The target was CSON005135, a protein from Culicoides biting midges; the sequence used may represent just one domain. Its site was a mostly helical surface mixing hydrophobic and charged residues, and the binder was a 68-residue minibinder with three helices. All structures and binding changes described here came from computation, and none was observed experimentally.

Target sequence: MKFSLIFICFSLGLLKMNFGVSAEEDPNEEKIKMAEQFAESCYGKDGTTKADFDFMFREKHLPETRPQKCLGACMHEQFETIKDNKFNRETFVALLKGVANDEKKNPVIEEMGETCEKIVEEDRCELAHKLTLCFIEVAEKHGYDFQKLQNGEI

Starting binder: QEALDSEDADIAKKVLKRIFRRFLKRKNGDEDVELDEDDFDALLEIAAAFAFGNYQLAEVFGDDDDEQ

Here is the predicted structure of the unmutated complex.
Amino acid sequence: MKFSLIFICFSLGLLKMNFGVSAEEDPNEEKIKMAEQFAESCYGKDGTTKADFDFMFREKHLPETRPQKCLGACMHEQFETIKDNKFNRETFVALLKGVANDEKKNPVIEEMGETCEKIVEEDRCELAHKLTLCFIEVAEKHGYDFQKLQNGEI
Amino acid sequence: QEALDSEDADIAKKVLKRIFRRFLKRKNGDEDVELDEDDFDALLEIAAAFAFGNYQLAEVFGDDDDEQ
């Protein structure tokens, strides 16, 4: 009997927006704060700081400095989408399909995996950056417009 | 409509359990905390959105419209 559990979890999920994460002005802020807890293990490596996290994830900029590219690599490594200094296509595709939860996007996600695994880069920080650019390029090929997002216009 | 087949869902679940266990060990010591289904789904969404180094990419793919 899963209806009662699903119903309860749904209600509690709405109330959980107030749990241990701070102020509730922006629903994305709670998600960003959770991601920040993962990013904390990256600080101090390769010069990465909280300011780099805020620049990339709160202010929504692509990385512009090496410490920022290295934060991207560190996050990829924590989620195993970069493993052994190489793009982990299998994990990436599975996670992104789960996020999108839209079968219309699955072929685009598969193409991201197939296209971007061809990237050859020995520097993990540059690999993470090139992967992001590659993912955007594939998405734009399929009609997704990232220019406004990249420029902070949304 | 199911966006994941059972193989992709199994991979994602295994990876997120491993990631979360490693995170808890780092923050609170060695914990064998069992994720429930709602916590798993929330972590999947957030982990993927920020793990790829581009919040805008995850926002476009995680949210399929311009309105909320």

Mutations were always in the binder, and each design was compared with the reference, the best design up to that point.

The first design combined Ile46→Leu and Glu67→Pro. Ile46, in the second helix, lay against target Met34 and Ala35, while Glu67, in the tail, had no stable partner. With both introduced, the complex was predicted to be tighter, and this became the reference. Leu46 additionally reached target Phe38, and Pro67 settled against target Gly143 and Tyr144. Either added patch of nonpolar contact could have helped.

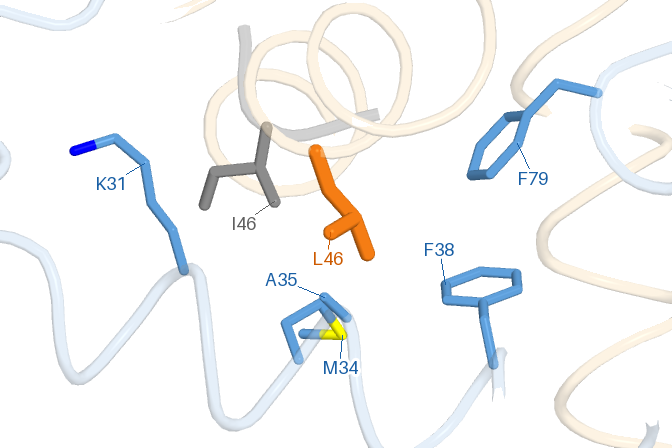
Ile46→Leu near target Met34, Ala35 and Phe38, with the old side chain gray, the new one orange and target residues blue. Only one of the repeated predictions is pictured each time, with dashes for its possible hydrogen bonds; the description keeps to bonds found in a majority of the models.

Phe23→Met and Leu57→Arg altered a first-helix contact with target Gln37 and Phe38 and a third-helix contact with target Phe146. Predicted affinity was compromised. Met23 retained only Phe38, Arg57 found no lasting partner, and the binder shifted, losing some packing at its Tyr55 and Phe61. A charged side chain probably suited that hydrophobic spot poorly.

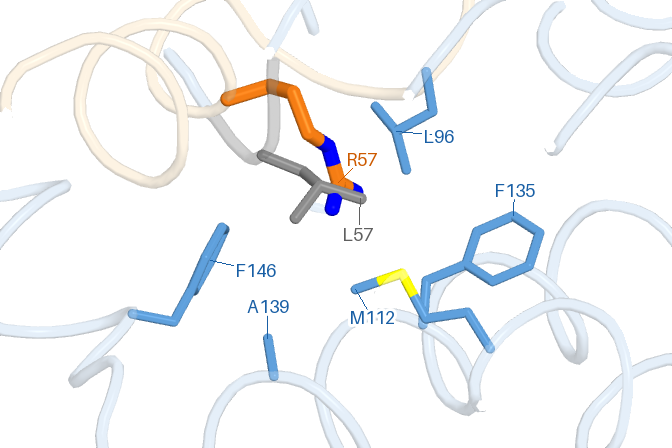
Leu57→Arg with target Leu96, Met112, Phe135 and Phe146.

Tyr55→Trp and Phe61→Ser both fell in the third helix. Tyr55 touched target Phe57 and Lys60, and Phe61 sat among target Leu96, Val108, Ile109, Met112 and Tyr144. Placed in the reference, the pair shifted modelled binding unfavorably. The binder moved, Trp55 ended up against target His76 and Thr132, and Ser61 held nothing. Serine was likely too small and polar to replace the ring, though the tryptophan may also have contributed.

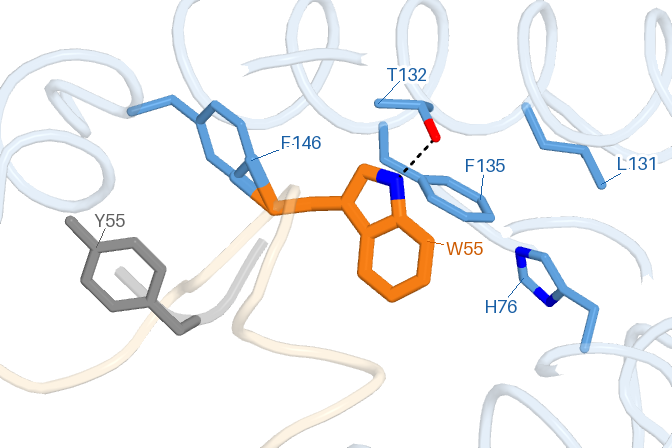
Tyr55→Trp with target His76, Thr132 and Phe135, the old binder overlaid on the new pose.

Next came Val15→Asn and Leu43→Met. Val15 rested on target Glu80 and Thr91, and Leu43 on target Phe38. The prediction flagged a possible loss of affinity. Met43 added target Met34, but Asn15 disengaged, and in the shifted pose the binder's Ala3 left target Asn101, Asp102 and Asn106. Losing valine's compact nonpolar surface may have loosened that end of the binder.

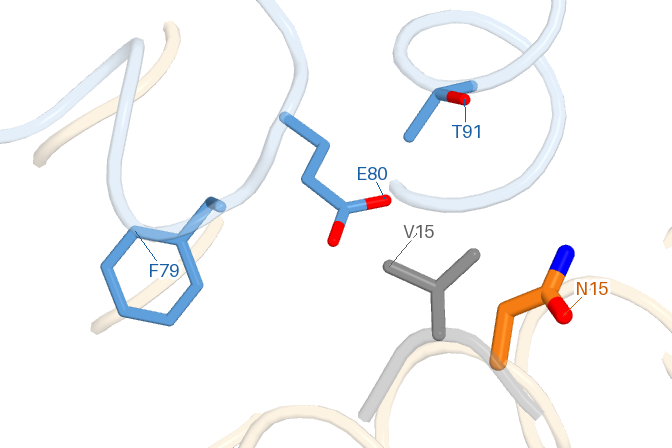
Val15→Asn beside target Phe79, Glu80 and Thr91.

Phe23→Leu, Phe52→Tyr and Glu59→Ala were tried together. Phe23 lay on target Gln37 and Phe38, Phe52 nestled among target Phe92, Leu96 and Phe135, and Glu59 hydrogen-bonded to target Asn28. By the computation, this binder plausibly bound worse. Ala59 met target Leu149, but Leu23 only grazed Phe38, Tyr52 lost its partners, and the second helix shed contacts as the pose changed. A hydroxyl may have been unwelcome in the greasy surroundings of position 52.

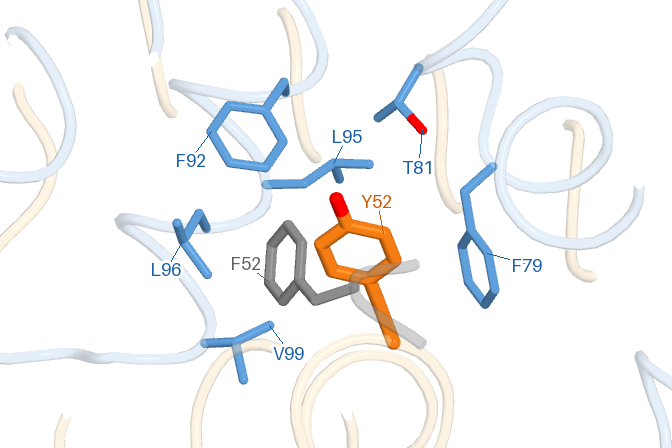
Phe52→Tyr with target Phe92, Leu95 and Leu96, the old binder overlaid on the new pose.

Leu44→Met changed a residue lying on target Gly98 and Val99, while Glu59→Phe replaced the partner of target Asn28. The interaction was expected to be essentially unaffected, so the reference stood. Met44 kept the same neighbors, and in a shifted pose Phe59 reached target Lys105, Met112, Tyr144 and Leu149. Those gains were perhaps offset as binder Ala47 and Phe50 came away from target Phe79 and Met75.

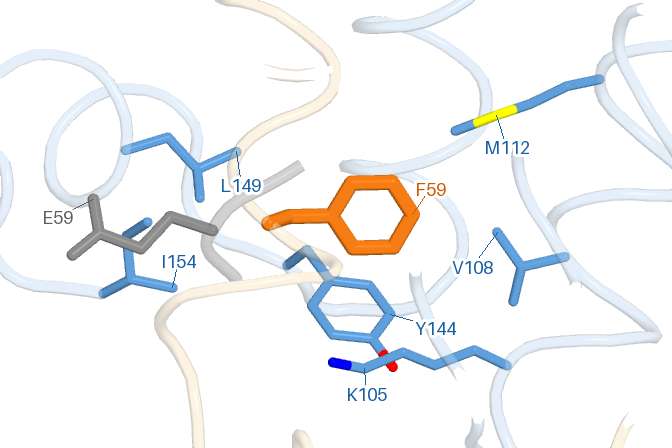
Glu59→Phe among target Lys105, Met112, Tyr144 and Leu149.

Tyr55→Val and Glu59→Asp shortened the residue touching target Phe57 and Lys60 and the one bonded to target Asn28. The modelled complex was about as tight as before, and neither was kept. Val55 preserved both contacts, and Asp59 traded the hydrogen bond for a salt bridge with Lys60, apparently an even exchange.

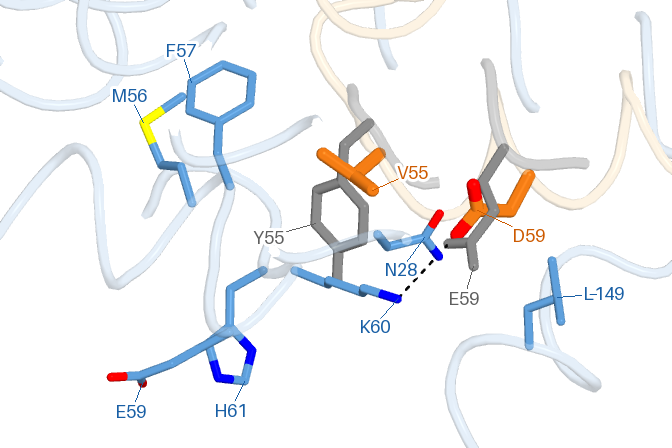
Tyr55→Val and Glu59→Asp near target Asn28, Phe57 and Lys60.

Val15→Tyr enlarged the side chain facing target Glu80 and Thr91, and Glu59→Gln neutralized the one bonded to target Asn28. Computed affinity declined. Tyr15 lay on target Thr91 and Ala94, Gln59 scarcely reached Asn28, and binder Ala3 again lost its hold. Since that loss accompanied both replacements of Val15, the position may need something small and nonpolar.

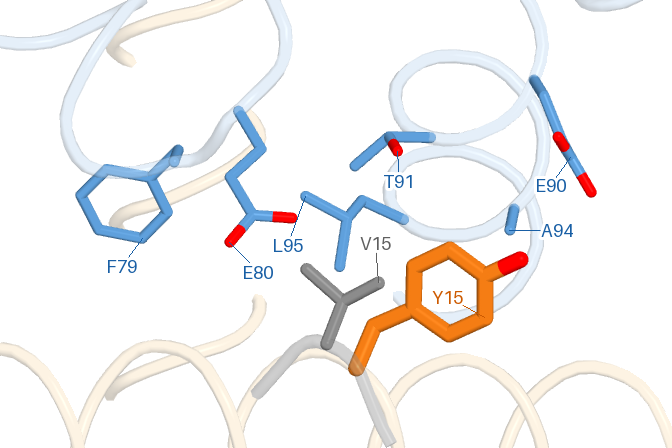
Val15→Tyr near target Glu80, Thr91 and Ala94.

Glu45→Phe and Glu59→Val swapped acids for hydrophobic residues. Glu45 only brushed target Lys31 and Val99, and Glu59 held its bond to target Asn28. Together they moved predicted binding in the unfavorable direction. Phe45 leaned on Lys31, while Val59 had no consistent contact. Removing negative charge near the target's lysines may have cost more than the packing returned.

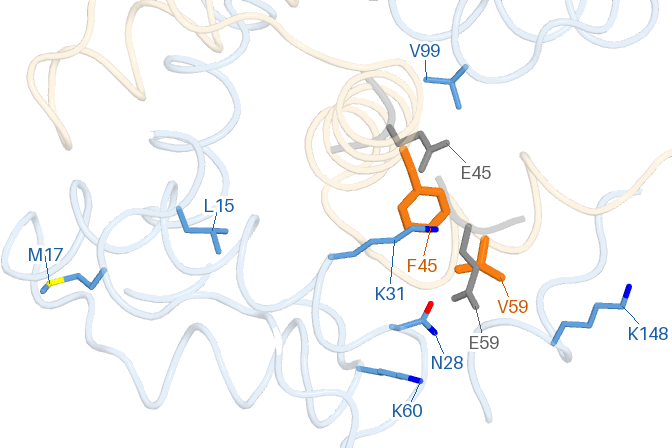
Glu45→Phe and Glu59→Val with target Asn28, Lys31 and Lys60.

Another design carried Gln56→Asp, Glu59→Asn and Asp65→Pro. Gln56 touched target Lys60 and Leu149 and bonded to the Lys60 backbone, Glu59 bonded to target Asn28, and Asp65, in the tail, skimmed target Lys105. The model pointed to a large gain in affinity, making this the reference. Asp56 formed a salt bridge with Lys60 and took over the Asn28 bond, despite the like charge of target Asp26 nearby. Asn59 contributed little contact, and Pro65 lay on target Gly143 and Tyr144. The pose also shifted, bringing binder Leu16 and Leu43 onto target Phe79. A better-placed acid and a stiffer tail were both plausible causes.

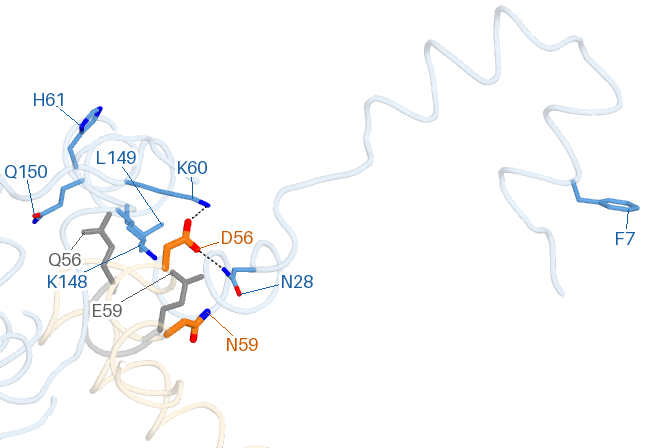
Gln56→Asp and Glu59→Asn near target Asn28, Lys60 and Leu149.

Asp8→Leu, Leu44→Ala and Leu57→Tyr touched all three helices. Asp8 formed a salt bridge with target Lys97, Leu44 covered target Leu95, Gly98 and Val99, and Leu57 met target Leu62, Phe146 and Leu149. With these in place, the binder was predicted to bind less well. Tyr57 added target Ile136, but Leu8 could only lean on Lys97, Ala44 hardly reached its neighbors, and binder Asp56 lost target Asn28. The missing salt bridge and thinner packing probably outweighed the addition.

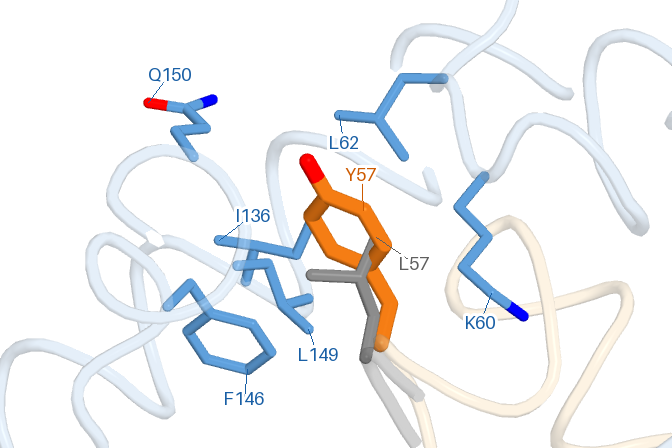
Leu57→Tyr among target Leu62, Ile136, Phe146 and Leu149.

Leu43→Lys and Tyr55→Phe followed. Leu43 lay between target Phe38 and Phe79. Tyr55 now contacted target Asn28, Lys31, Ile32, Ala35 and Phe57, and hydrogen-bonded to the Lys31 backbone. The modelled interaction was strongly disfavored. The binder shifted, Lys43 found no partner, and Phe55 touched only target Phe57 and Lys60. Either a charge between aromatic rings or the loss of the tyrosine hydroxyl could have been responsible.

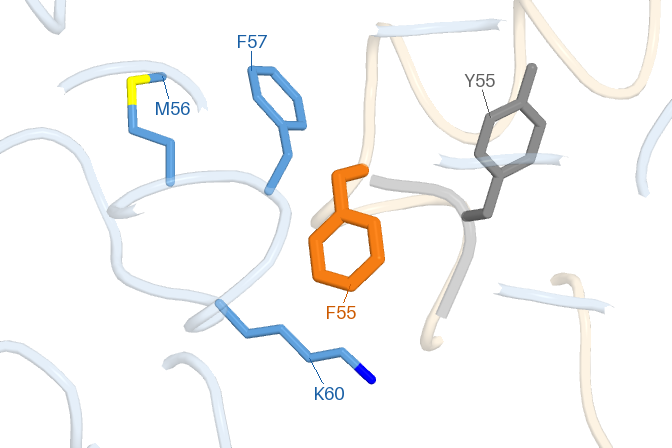
Tyr55→Phe with target Met56, Phe57 and Lys60, the old binder overlaid on the new pose.

Ile19→Val trimmed a residue resting on target Phe38 and Phe79, and Gln68→Glu charged the terminal residue, which glanced off target His142 and Gly143. The predicted complex was tighter, and both were carried into the reference. Val19 kept the same partners and Glu68 had none, so the contacts did not explain the gain.

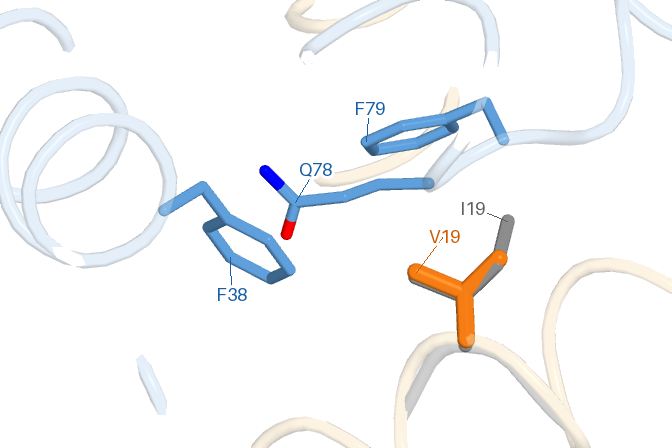
Ile19→Val beside target Phe38, Gln78 and Phe79.

Asp8→Glu, Ile11→Val and Phe23→Tyr were conservative first-helix mutations. Asp8 paired with target Lys97, Ile11 lay on target Glu90 and Ala94, and Phe23 on target Leu5, Gln37 and Phe38. Computed affinity was essentially unaltered, leaving the reference in place. Glu8 preserved the salt bridge, Val11 kept Ala94, and Tyr23 kept Gln37 and Phe38, so the contacts that dropped away were apparently minor.

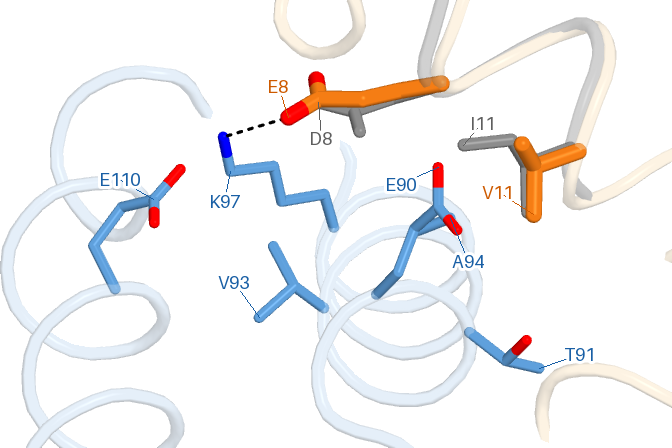
Asp8→Glu and Ile11→Val near target Glu90, Ala94 and Lys97.

Asp38→Leu, Leu57→Phe and Phe61→Ile came as a set. Asp38 had no regular partner, Leu57 met target Leu62, Phe146 and Leu149, and Phe61 filled the pocket around target Leu96, Ile109, Met112 and Tyr144. They shifted predicted binding sharply for the worse. Leu38 stayed unengaged, and in the altered pose Phe57 of the binder sat on target Phe92, Leu96 and Phe135, while Ile61 barely reached the target. Hydrophobicity alone seemed insufficient here; shape probably mattered too.

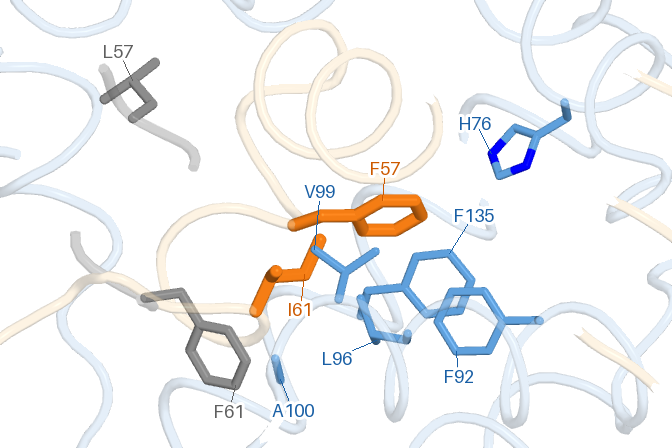
Phe61→Ile and Leu57→Phe with target Phe92, Leu96, Ala100 and Phe135, the old binder overlaid on the new pose.

Ile11→Tyr enlarged the residue on target Glu90 and Ala94, and Val19→Ile restored the original residue facing target Phe38 and Phe79. The computation suggested a loss of affinity. Tyr11 gained a hydrogen bond to target Thr91, but Ile19 lost Phe38 and binder Val15 left target Glu80. Extra bulk may have spoiled the seating of the first helix, in keeping with the earlier gain that included Val19.

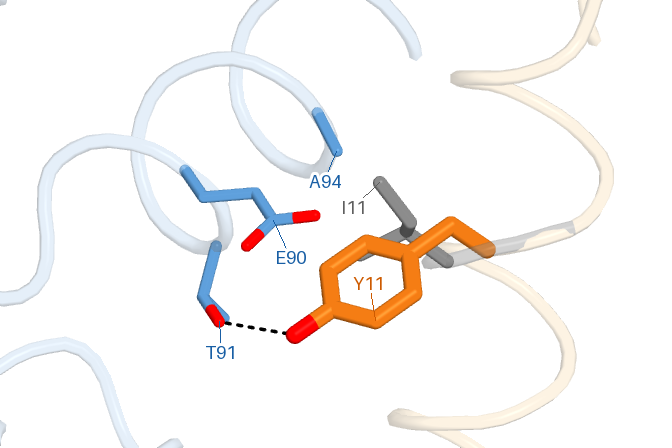
Ile11→Tyr beside target Glu90, Thr91 and Ala94.

Asp39→Ala, Tyr55→Val and Leu57→Ile were also combined. Asp39 touched target Ser4 and bonded to the backbone of target Leu5, Tyr55 bonded to the backbone of target Lys31, and Leu57 met target Leu62, Phe146 and Leu149. This binder was expected to bind far worse. Both hydrogen bonds vanished, Val55 kept just target Lys31, Ile32 and Phe57, and Ile57 only Phe146. Valine at 55 had been tolerated earlier, so either the tyrosine mattered more in the newer pose or the accompanying mutations did the damage.

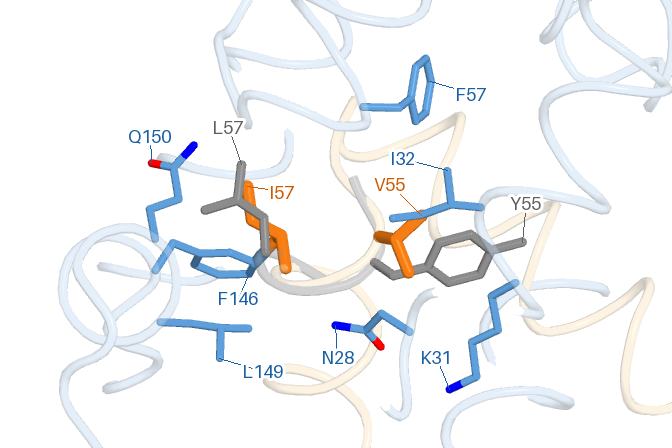
Tyr55→Val and Leu57→Ile with target Lys31, Ile32, Phe57 and Phe146.

Leu4→Ile and Asn54→Ser altered loop residues, the former on target Lys97 and Gly98, the latter on target Lys60. The predicted interaction was largely unaffected, and neither was adopted. Ile4 kept Lys97, and Ser54 only brushed target Met56 and Lys60, suggesting that the lost contacts carried little weight.

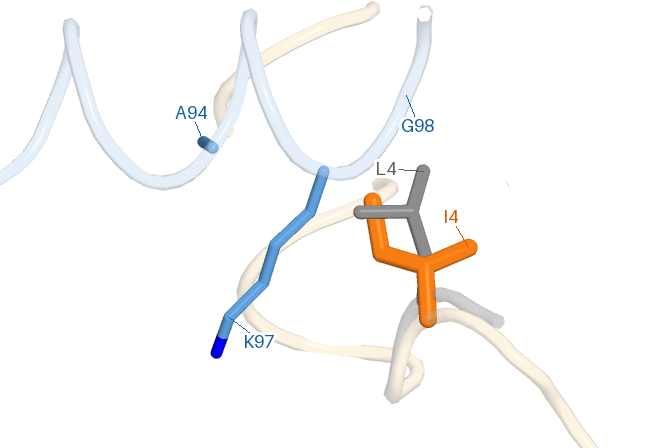
Leu4→Ile near target Ala94, Lys97 and Gly98.

The best design overall carried Ile19→Val, Ile46→Leu, Gln56→Asp, Glu59→Asn, Asp65→Pro, Glu67→Pro and Gln68→Glu. It was predicted to bind far better than the starting binder, with a confidently modelled interface.

Final binder: QEALDSEDADIAKKVLKRVFRRFLKRKNGDEDVELDEDDFDALLELAAAFAFGNYDLANVFGDDPDPE

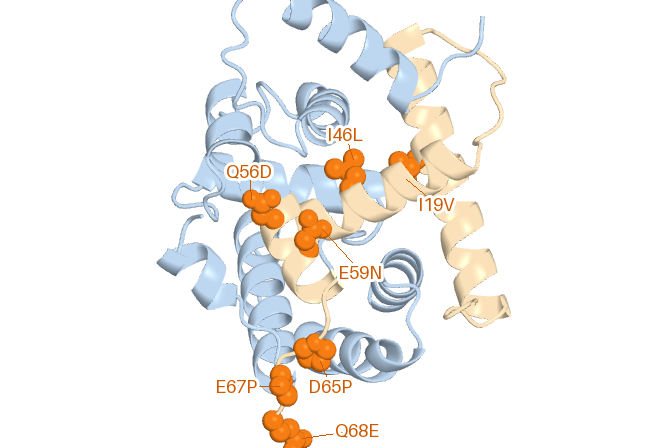
The whole final complex, with the target pale blue, the binder pale orange and side chains that differ from the start as orange spheres.

Because mutations always came in groups, preferences at single positions remained inferences. The predictions favored a closely fitted hydrophobic core: binder Val19, Leu43 and Leu46 against target Phe38 and Phe79, Phe52 against target Leu96 and Phe135, Leu57 against target Phe146 and Leu149, and Phe61 in the pocket by target Ile109, Met112 and Tyr144. Around that core, they favored compact nonpolar residues at binder positions 11 and 15, an aromatic at 23, tyrosine at 55 for the backbone of target Lys31, acids at 8 and 56 for target Lys97 and Lys60, and proline at 65 against target Gly143 and Tyr144. Position 59 showed no clear preference.

The predictions argued against putting charged or polar groups into the core, shrinking Phe61, enlarging positions 11 and 15, or replacing Leu57 even with another hydrophobic residue. New contacts were often accompanied by losses elsewhere, so the modelled target favored mutations that kept the rest of the binder well seated.